Student: Which surface of the DUF2693 domain-containing protein does this antibody Fv cover?

The target sequence is: MKTLLFKIAHSIKANYSTFSDALKQAWKIIKLRMKMKFINVVFQYKKVDGSIRNAVGTLNVSYESKGGKSVNYSVVNYFDIESNGWRSFKAENLI

The starting design is: VH: QITLKESGPTLVKPTQTLTLTCTFSGFSADSSKVMLSWIRQPPGKALEWLASINKGDFTLNNPSLKSRLTVTKDTSKNQVVLTMTNMDPVDTATYYCARVRTLRSYTYMMDVWGQGTLVTVSS VL: DIQMTQSPSSLSTSVGDRVTITCRASQGIYNALAWYQQKPGKAPKLLIYAASKLQSGVASRFSGSGSGTDFTFTISSLQPEDVATYFCQQDFLLPWTFGQGTKLEIK

Co-folded model of the target and the binder:
Amino acid sequence: MKTLLFKIAHSIKANYSTFSDALKQAWKIIKLRMKMKFINVVFQYKKVDGSIRNAVGTLNVSYESKGGKSVNYSVVNYFDIESNGWRSFKAENLI
Amino acid sequence: QITLKESGPTLVKPTQTLTLTCTFSGFSADSSKVMLSWIRQPPGKALEWLASINKGDFTLNNPSLKSRLTVTKDTSKNQVVLTMTNMDPVDTATYYCARVRTLRSYTYMMDVWGQGTLVTVSS
Amino acid sequence: DIQMTQSPSSLSTSVGDRVTITCRASQGIYNALAWYQQKPGKAPKLLIYAASKLQSGVASRFSGSGSGTDFTFTISSLQPEDVATYFCQQDFLLPWTFGQGTKLEIK
Repeated sequence: MKTLLFKIAHSIKANYSTFSDALKQAWKIIKLRMKMKFINVVFQYKKVDGSIRNAVGTLNVSYESKGGKSVNYSVVNYFDIESNGWRSFKAENLI
Repeated sequence: QITLKESGPTLVKPTQTLTLTCTFSGFSADSSKVMLSWIRQPPGKALEWLASINKGDFTLNNPSLKSRLTVTKDTSKNQVVLTMTNMDPVDTATYYCARVRTLRSYTYMMDVWGQGTLVTVSS
Repeated sequence: DIQMTQSPSSLSTSVGDRVTITCRASQGIYNALAWYQQKPGKAPKLLIYAASKLQSGVASRFSGSGSGTDFTFTISSLQPEDVATYFCQQDFLLPWTFGQGTKLEIK
């Protein structure tokens, strides 16, 4: 848990003026993932094109994420209920 | 055979703290597909979900009651405990413990309920 | 919060009749809807989950349909033991919420 927190924070730290701010964002990611393991969660993130996605997602599914063999700590994968498929977003873009 | 049973006081005075225990058997709470939940039903009114707890002690509380609710689990005793502070006569209800299971369709069904325990909040 | 509105609030009909109860969600919930039966002084009993799936051990005269915001619960041929209050519940988003119920009686 603490190791994951720091791995996420280090993976996104270039986007922040202090490491403390990167840790705050990493903690938001961990809390979101913890909720999604058990329930459907409403959240927002900025897409690569700059627009906002209003998502309802979960990790409590029997499907496995495609291509999730190696861990990229700067990317968050989730099952998107609206689109009925896996989606991802950059960890720094979670609102 | 799957069972859940609520226990605790049936009469509580206003401002007191309510503690209810749910004792369950016949299934494992050590699964990402199972949660234990507390639900209440005031006399003649709709059911209200209060809180849930999973295998990792992650808790989810109804936002309208968040500051008053604490849910804990004792895995060695197959027990889940609800603590609710600052009780008021409007909190008079039958309190239920239920098992929640999840399915591939992203739904969460309350498939087994305890018998419930009536808690009256009165001077 | 997602509000669940049931119709009718009460219903009186005869043994053998077809019973239809509806439930409307204030926003789309896909198929994340359950139907419960509750007899006086008893805990709710799950009948239908995922809008249309029959819970194990539940009589086949009970069925459910619908998706999105509009859902229907049906008893194909009413039996004397079906006298109860029936209500829907959405399990799509927290807080999970319940309909106020439909009290079913026999004439």

Tutor: It covers a helical stretch with M34, K35 and F38, the adjoining loop residues I39 and N40, strand residues V42, V56 and T58, and loops around N60 and I81. Binder residues carry HC or LC for heavy or light chain, numbered sequentially along each; unprefixed residues are the target's. All structures and outcomes here are predictions, with no affinity measurements behind them.

Student: The first step is HC Y108H. The tyrosine lies against F38, I39 and N40 and hydrogen-bonds to N40. What happens?

Tutor: The swap is predicted to be advantageous, giving the best design so far. Histidine trades those contacts for a hydrogen bond to the F38 backbone, while HC S32 gains one to N60. The smaller polar ring may suit this exposed backbone better.

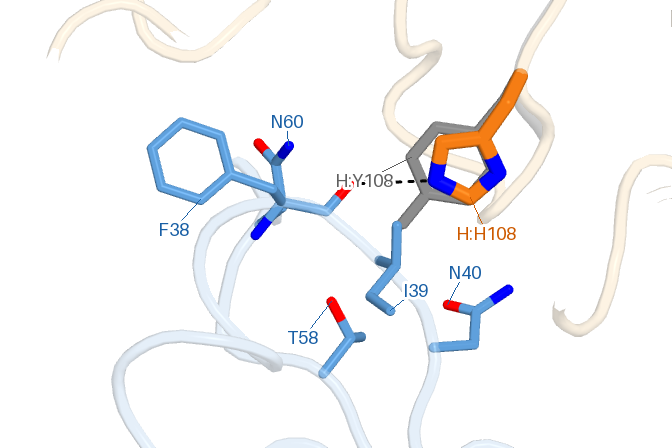
HC Y108H is shown near F38, I39 and N40, with the old side chain gray, the new one orange and target residues blue. Each close-up shows one of several predicted models, with close polar atoms joined by dashes; the text goes by what most predictions agree on, which may be fewer bonds.

Student: What about HC T102H, where threonine only grazes F38 and N60?

Tutor: The predicted effect is neutral, so threonine stays. Histidine hydrogen-bonds to both residues, but HC K33 loses its hold on N60, so gain and loss may cancel.

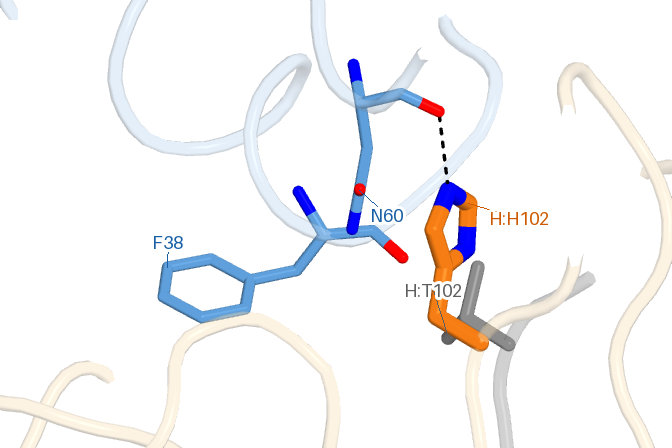
HC T102H is shown beside F38 and N60.

Student: Next is HC S32V + HC M35D + LC F92Q. The serine's backbone bonds to N60, and methionine brushes F38 and I39. Phenylalanine contacts N40, V56 and I81, its backbone bonding to N40.

Tutor: This is predicted to be severely damaging. The model cannot place the binder reliably, so there are no new contacts to read. Making two hydrophobic positions polar could be responsible, but no swap is isolated.

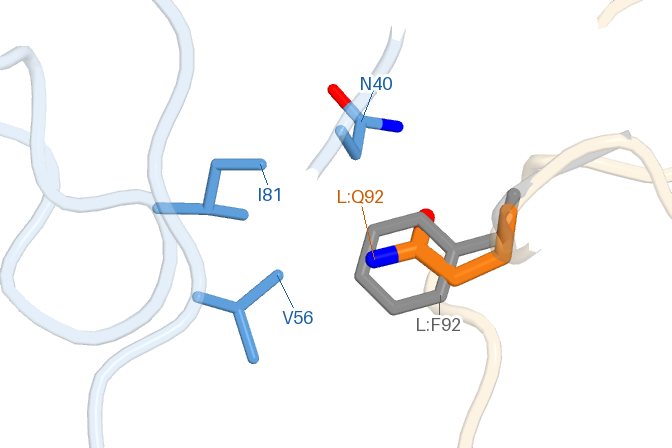
LC F92Q is laid onto the earlier design's pose, near N40, V56 and I81.

Student: And LC Y30R, replacing a tyrosine that rests on I81?

Tutor: That variant is a poorer predicted binder. Arginine scarcely reaches I81 or E82, and LC F92 loses packing against N40 and V56. A ring probably covers I81 better than a flexible, charged chain.

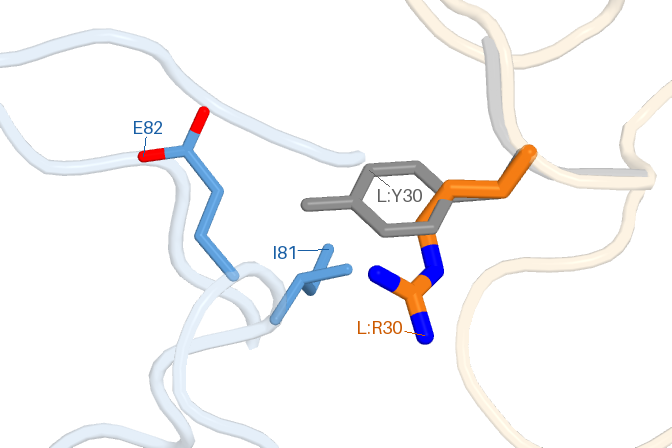
LC Y30R is shown with I81 and E82.

Student: How does HC L60Y + LC Y30F + LC L94Q fare? Both leucines touch I39, and the tyrosine touches I81.

Tutor: The predicted effect is negative. All three replacements keep those contacts, and HC Y60 adds K35, but HC S32 and HC K33 lose their hydrogen bonds to N60. That may be the cost, though it cannot be assigned to one swap.

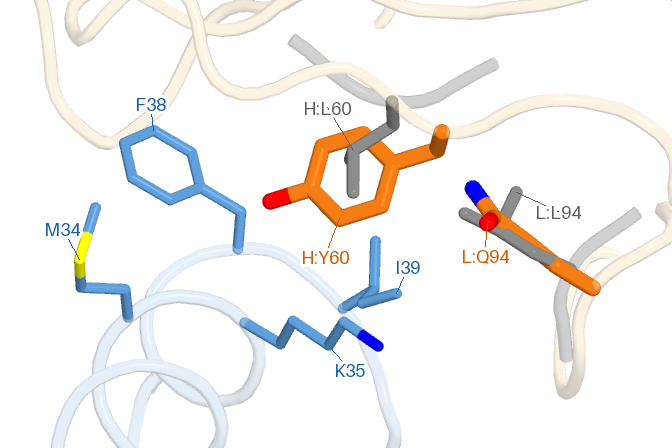
HC L60Y + LC L94Q is shown near M34, K35, F38 and I39.

Student: Take HC R104V + HC H108L + LC F92L. Arginine hydrogen-bonds to Y63 and histidine to the F38 backbone, while phenylalanine sits against N40, V56 and I81.

Tutor: The combination is predicted to be damaging. HC V104 pairs its backbone with that of S62, but HC L108 cannot keep the F38 bond. LC L92 retains its backbone bond to N40 yet packs only against I81. The losses plausibly outweigh the gain.

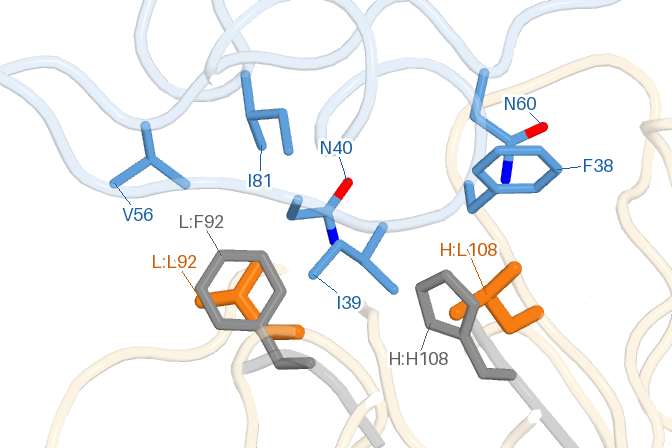
LC F92L + HC H108L is shown with F38, N40, V56 and I81.

Student: What of HC N54G + HC T102V + LC L94T? Asparagine rests on F38, threonine skims F38 and N60, and leucine contacts I39.

Tutor: The result is a better predicted binder, and all three swaps carry forward. HC V102 settles against F38 and N60, LC T94 keeps I39, and HC G54 hardly meets F38. HC Y106 gains a backbone bond with N60, and LC W96 reaches I39. Closer packing may explain it, but the credit belongs to the set.

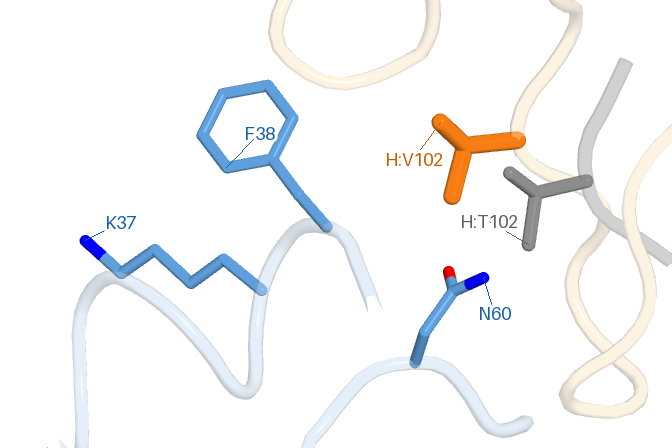
HC T102V is shown beside K37, F38 and N60.

Student: In that design HC R104 hydrogen-bonds to the V61 backbone. What does HC R104L do?

Tutor: It is predicted to be tolerated, without a gain, so arginine stays. Leucine lies against V61, perhaps offsetting the loss of that bond and of the one between HC Y106 and N60.

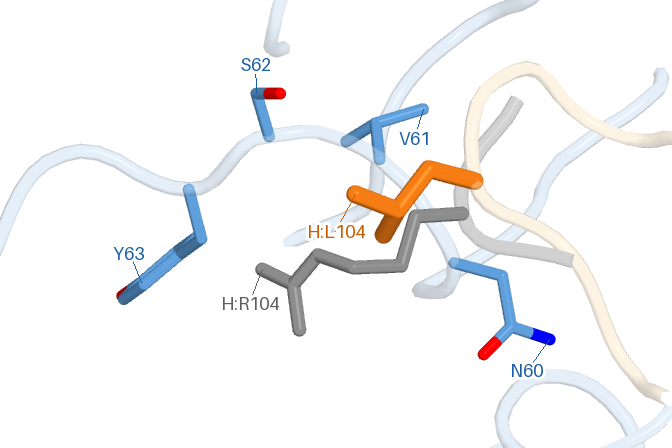
HC R104L is shown along N60, V61, S62 and Y63.

Student: And LC T94V, where threonine touches I39?

Tutor: Predicted binding is about the same, and the swap is not kept. Valine also touches I39, while HC Y106 exchanges its N60 bond for contact with V61 and F79. The threonine hydroxyl seems dispensable.

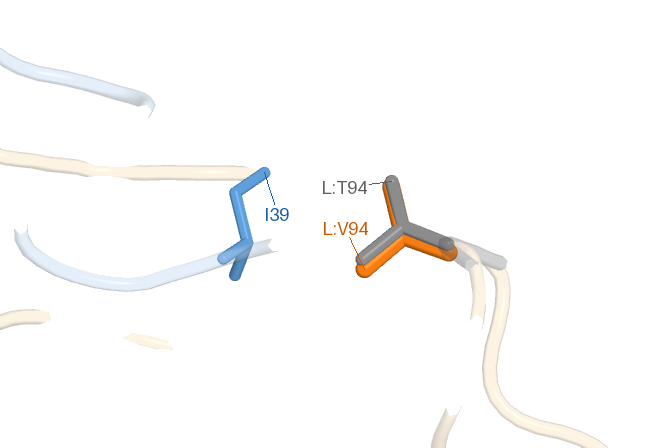
LC T94V is shown next to I39.

Student: HC K33 now makes only glancing contact with N60. What follows from HC K33G?

Tutor: The predicted effect is negative. Glycine has no stable target contact, and HC Y106 loses its N60 bond. Neutral steps lose that bond too, so the contacts explain little; glycine may loosen the binder's loop.

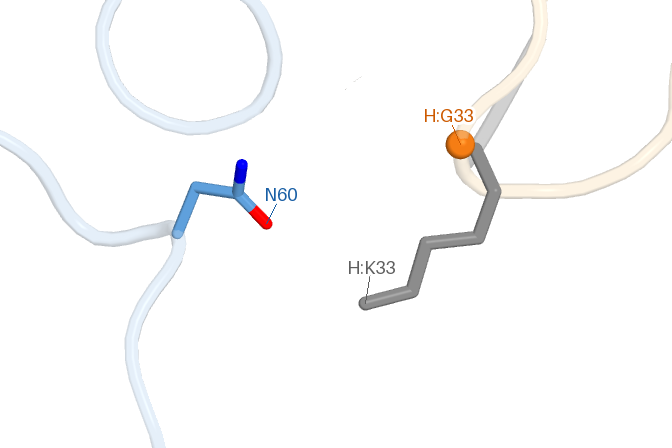
HC K33G is shown near N60.

Student: What about HC R104P, again replacing the arginine bonded to the V61 backbone?

Tutor: Proline is predicted to be tolerated, leaving the best design so far unchanged. Like leucine, it rests on V61 while the HC Y106 bond to N60 disappears. Positive charge appears unnecessary here.

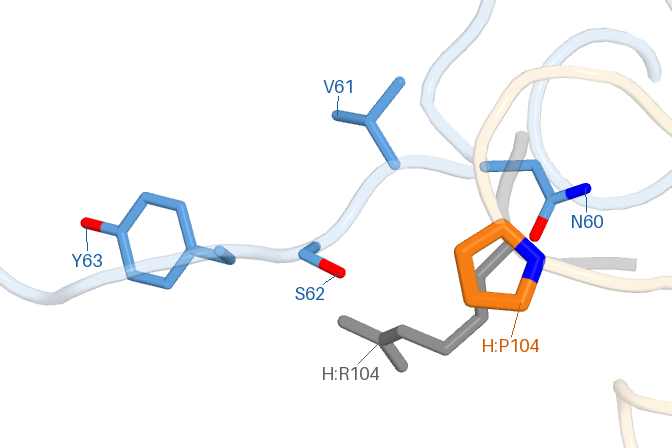
HC R104P is shown along N60, V61, S62 and Y63.

Student: HC S31D changes a serine that just brushes F38. Does it matter?

Tutor: The predicted effect is negligible, and serine stays. Aspartate makes no lasting contact, which suggests a peripheral position.

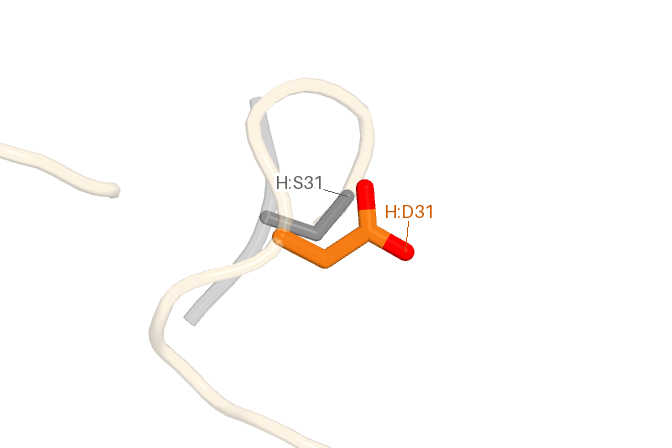
HC S31D is shown with no target residue close enough to draw.

Student: And HC S105T, at a serine lightly touching N60?

Tutor: It is a comparable predicted binder and is not carried forward. Threonine touches N60 just as lightly, and HC Y106 loses its bond there. The extra methyl apparently finds nothing to fill.

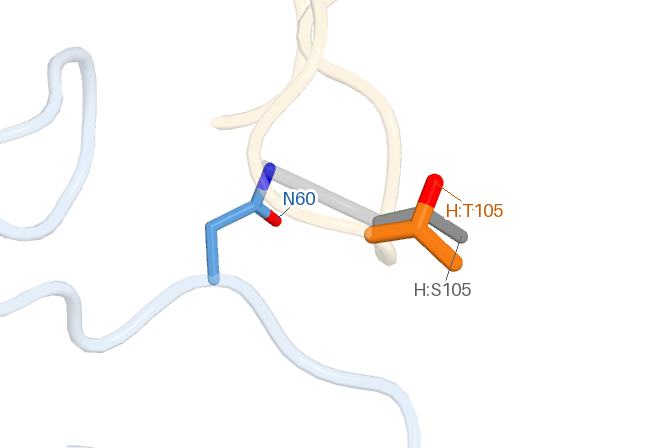
HC S105T is shown beside N60.

Student: How about HC L60D, replacing a leucine that lies against I39?

Tutor: The predicted effect is positive, making this the best design so far. Aspartate still contacts I39, while LC F92 loses packing against N40 and LC W96 against I39. These contacts do not explain the gain. Attraction to the target's lysine-bearing helix is conceivable, but no salt bridge appears.

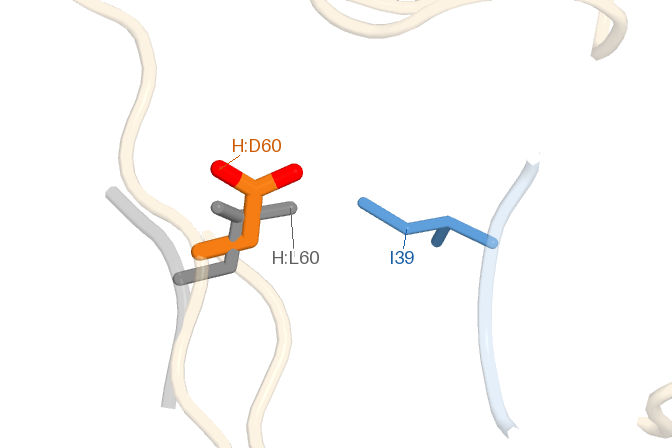
HC L60D is shown next to I39.

Student: HC F58 spans M34, K35, F38 and I39. What happens with HC F58R?

Tutor: The variant is a far poorer predicted binder. Arginine bonds to the M34 backbone and contacts K37 and F38, but no longer covers M34, K35 or I39. HC V102 also loses F38. Lost hydrophobic packing and a positive charge close to K37 are the likely causes.

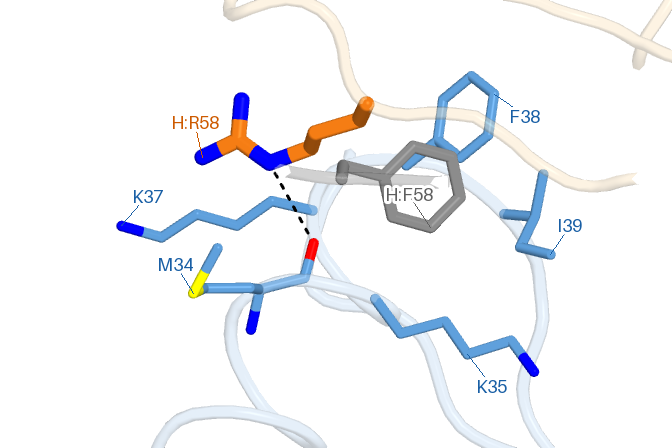
HC F58R is shown with M34, K35, K37, F38 and I39.

Student: Consider HC Y106F + LC F92L + LC L93D. Tyrosine contacts T58 and I81, with backbone bonds to N40 and N60. Phenylalanine covers V56 and I81, its backbone bonding to N40, and leucine touches N40 and V42.

Tutor: The predicted effect is strongly negative. HC F106 adds V61 and F79 but drops the N60 bond, LC L92 loses I81, and LC D93 keeps only V42. Thinner packing and a charge against hydrophobic V42 may both contribute.

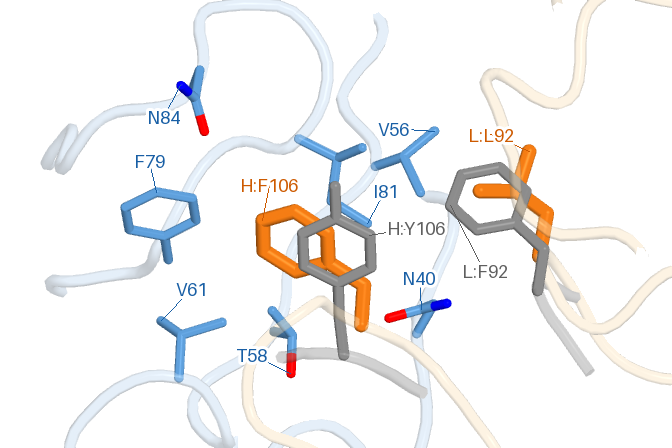
HC Y106F + LC F92L is shown near N40, V56, T58, V61, F79 and I81.

Student: And HC R104D + HC Y106N + LC L93I? Arginine now rests on S62, backbone bonded to backbone, and the other two have the contacts just described.

Tutor: This step is predicted to be highly damaging. HC D104 leaves S62 and only grazes N60. HC N106 hydrogen-bonds to N40 but gives up T58, I81 and N60, and LC I93 retains only V42. Losing the aromatic ring is a plausible cause, though the swaps cannot be separated.

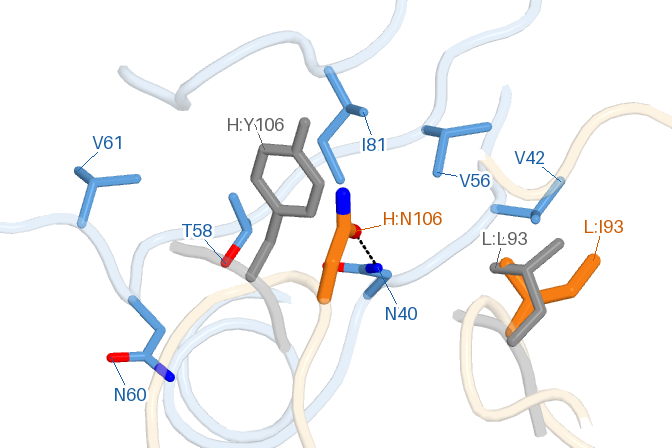
HC Y106N + LC L93I is shown near N40, V42, T58, N60 and I81.

Student: Which design comes out best overall?

Tutor: The one carrying HC N54G + HC L60D + HC T102V + HC Y108H + LC L94T. It is a far better predicted binder than the start, with a confidently modelled interface.

Its sequence is: VH: QITLKESGPTLVKPTQTLTLTCTFSGFSADSSKVMLSWIRQPPGKALEWLASIGKGDFTDNNPSLKSRLTVTKDTSKNQVVLTMTNMDPVDTATYYCARVRVLRSYTHMMDVWGQGTLVTVSS VL: DIQMTQSPSSLSTSVGDRVTITCRASQGIYNALAWYQQKPGKAPKLLIYAASKLQSGVASRFSGSGSGTDFTFTISSLQPEDVATYFCQQDFLTPWTFGQGTKLEIK

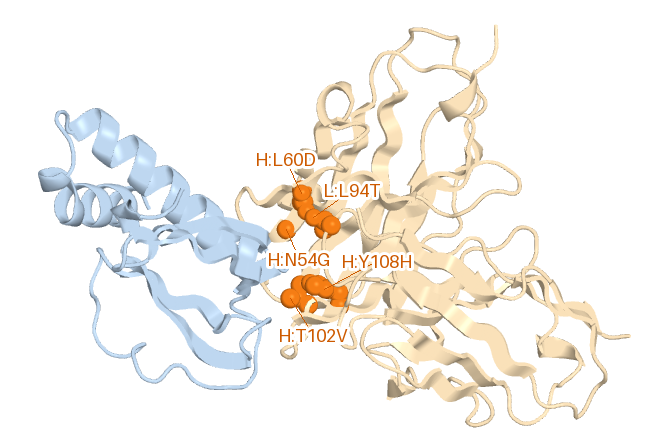
The whole final complex is shown with the target pale blue, the binder pale orange and side chains that differ from the start as orange spheres.

Student: So what does this target want from a binder?

Tutor: The predictions favor aromatic rings over its hydrophobic patches: HC F58 on the helix around M34 and F38, and LC Y30 on I81. Combined swaps suggest also keeping HC Y106, LC F92 and LC L93 around N40, V42, V56, T58 and I81. Histidine is favored at HC 108, bonding to the F38 backbone, as is aspartate at HC 60 beside I39. HC G54, HC V102 and LC T94 are favored as a group, while HC 31, HC 104 and HC 105 allow some variation.

The predictions argue against arginine at HC 58 or LC 30, glycine at HC 33, and combinations that strip the rings from HC 106 or LC 92.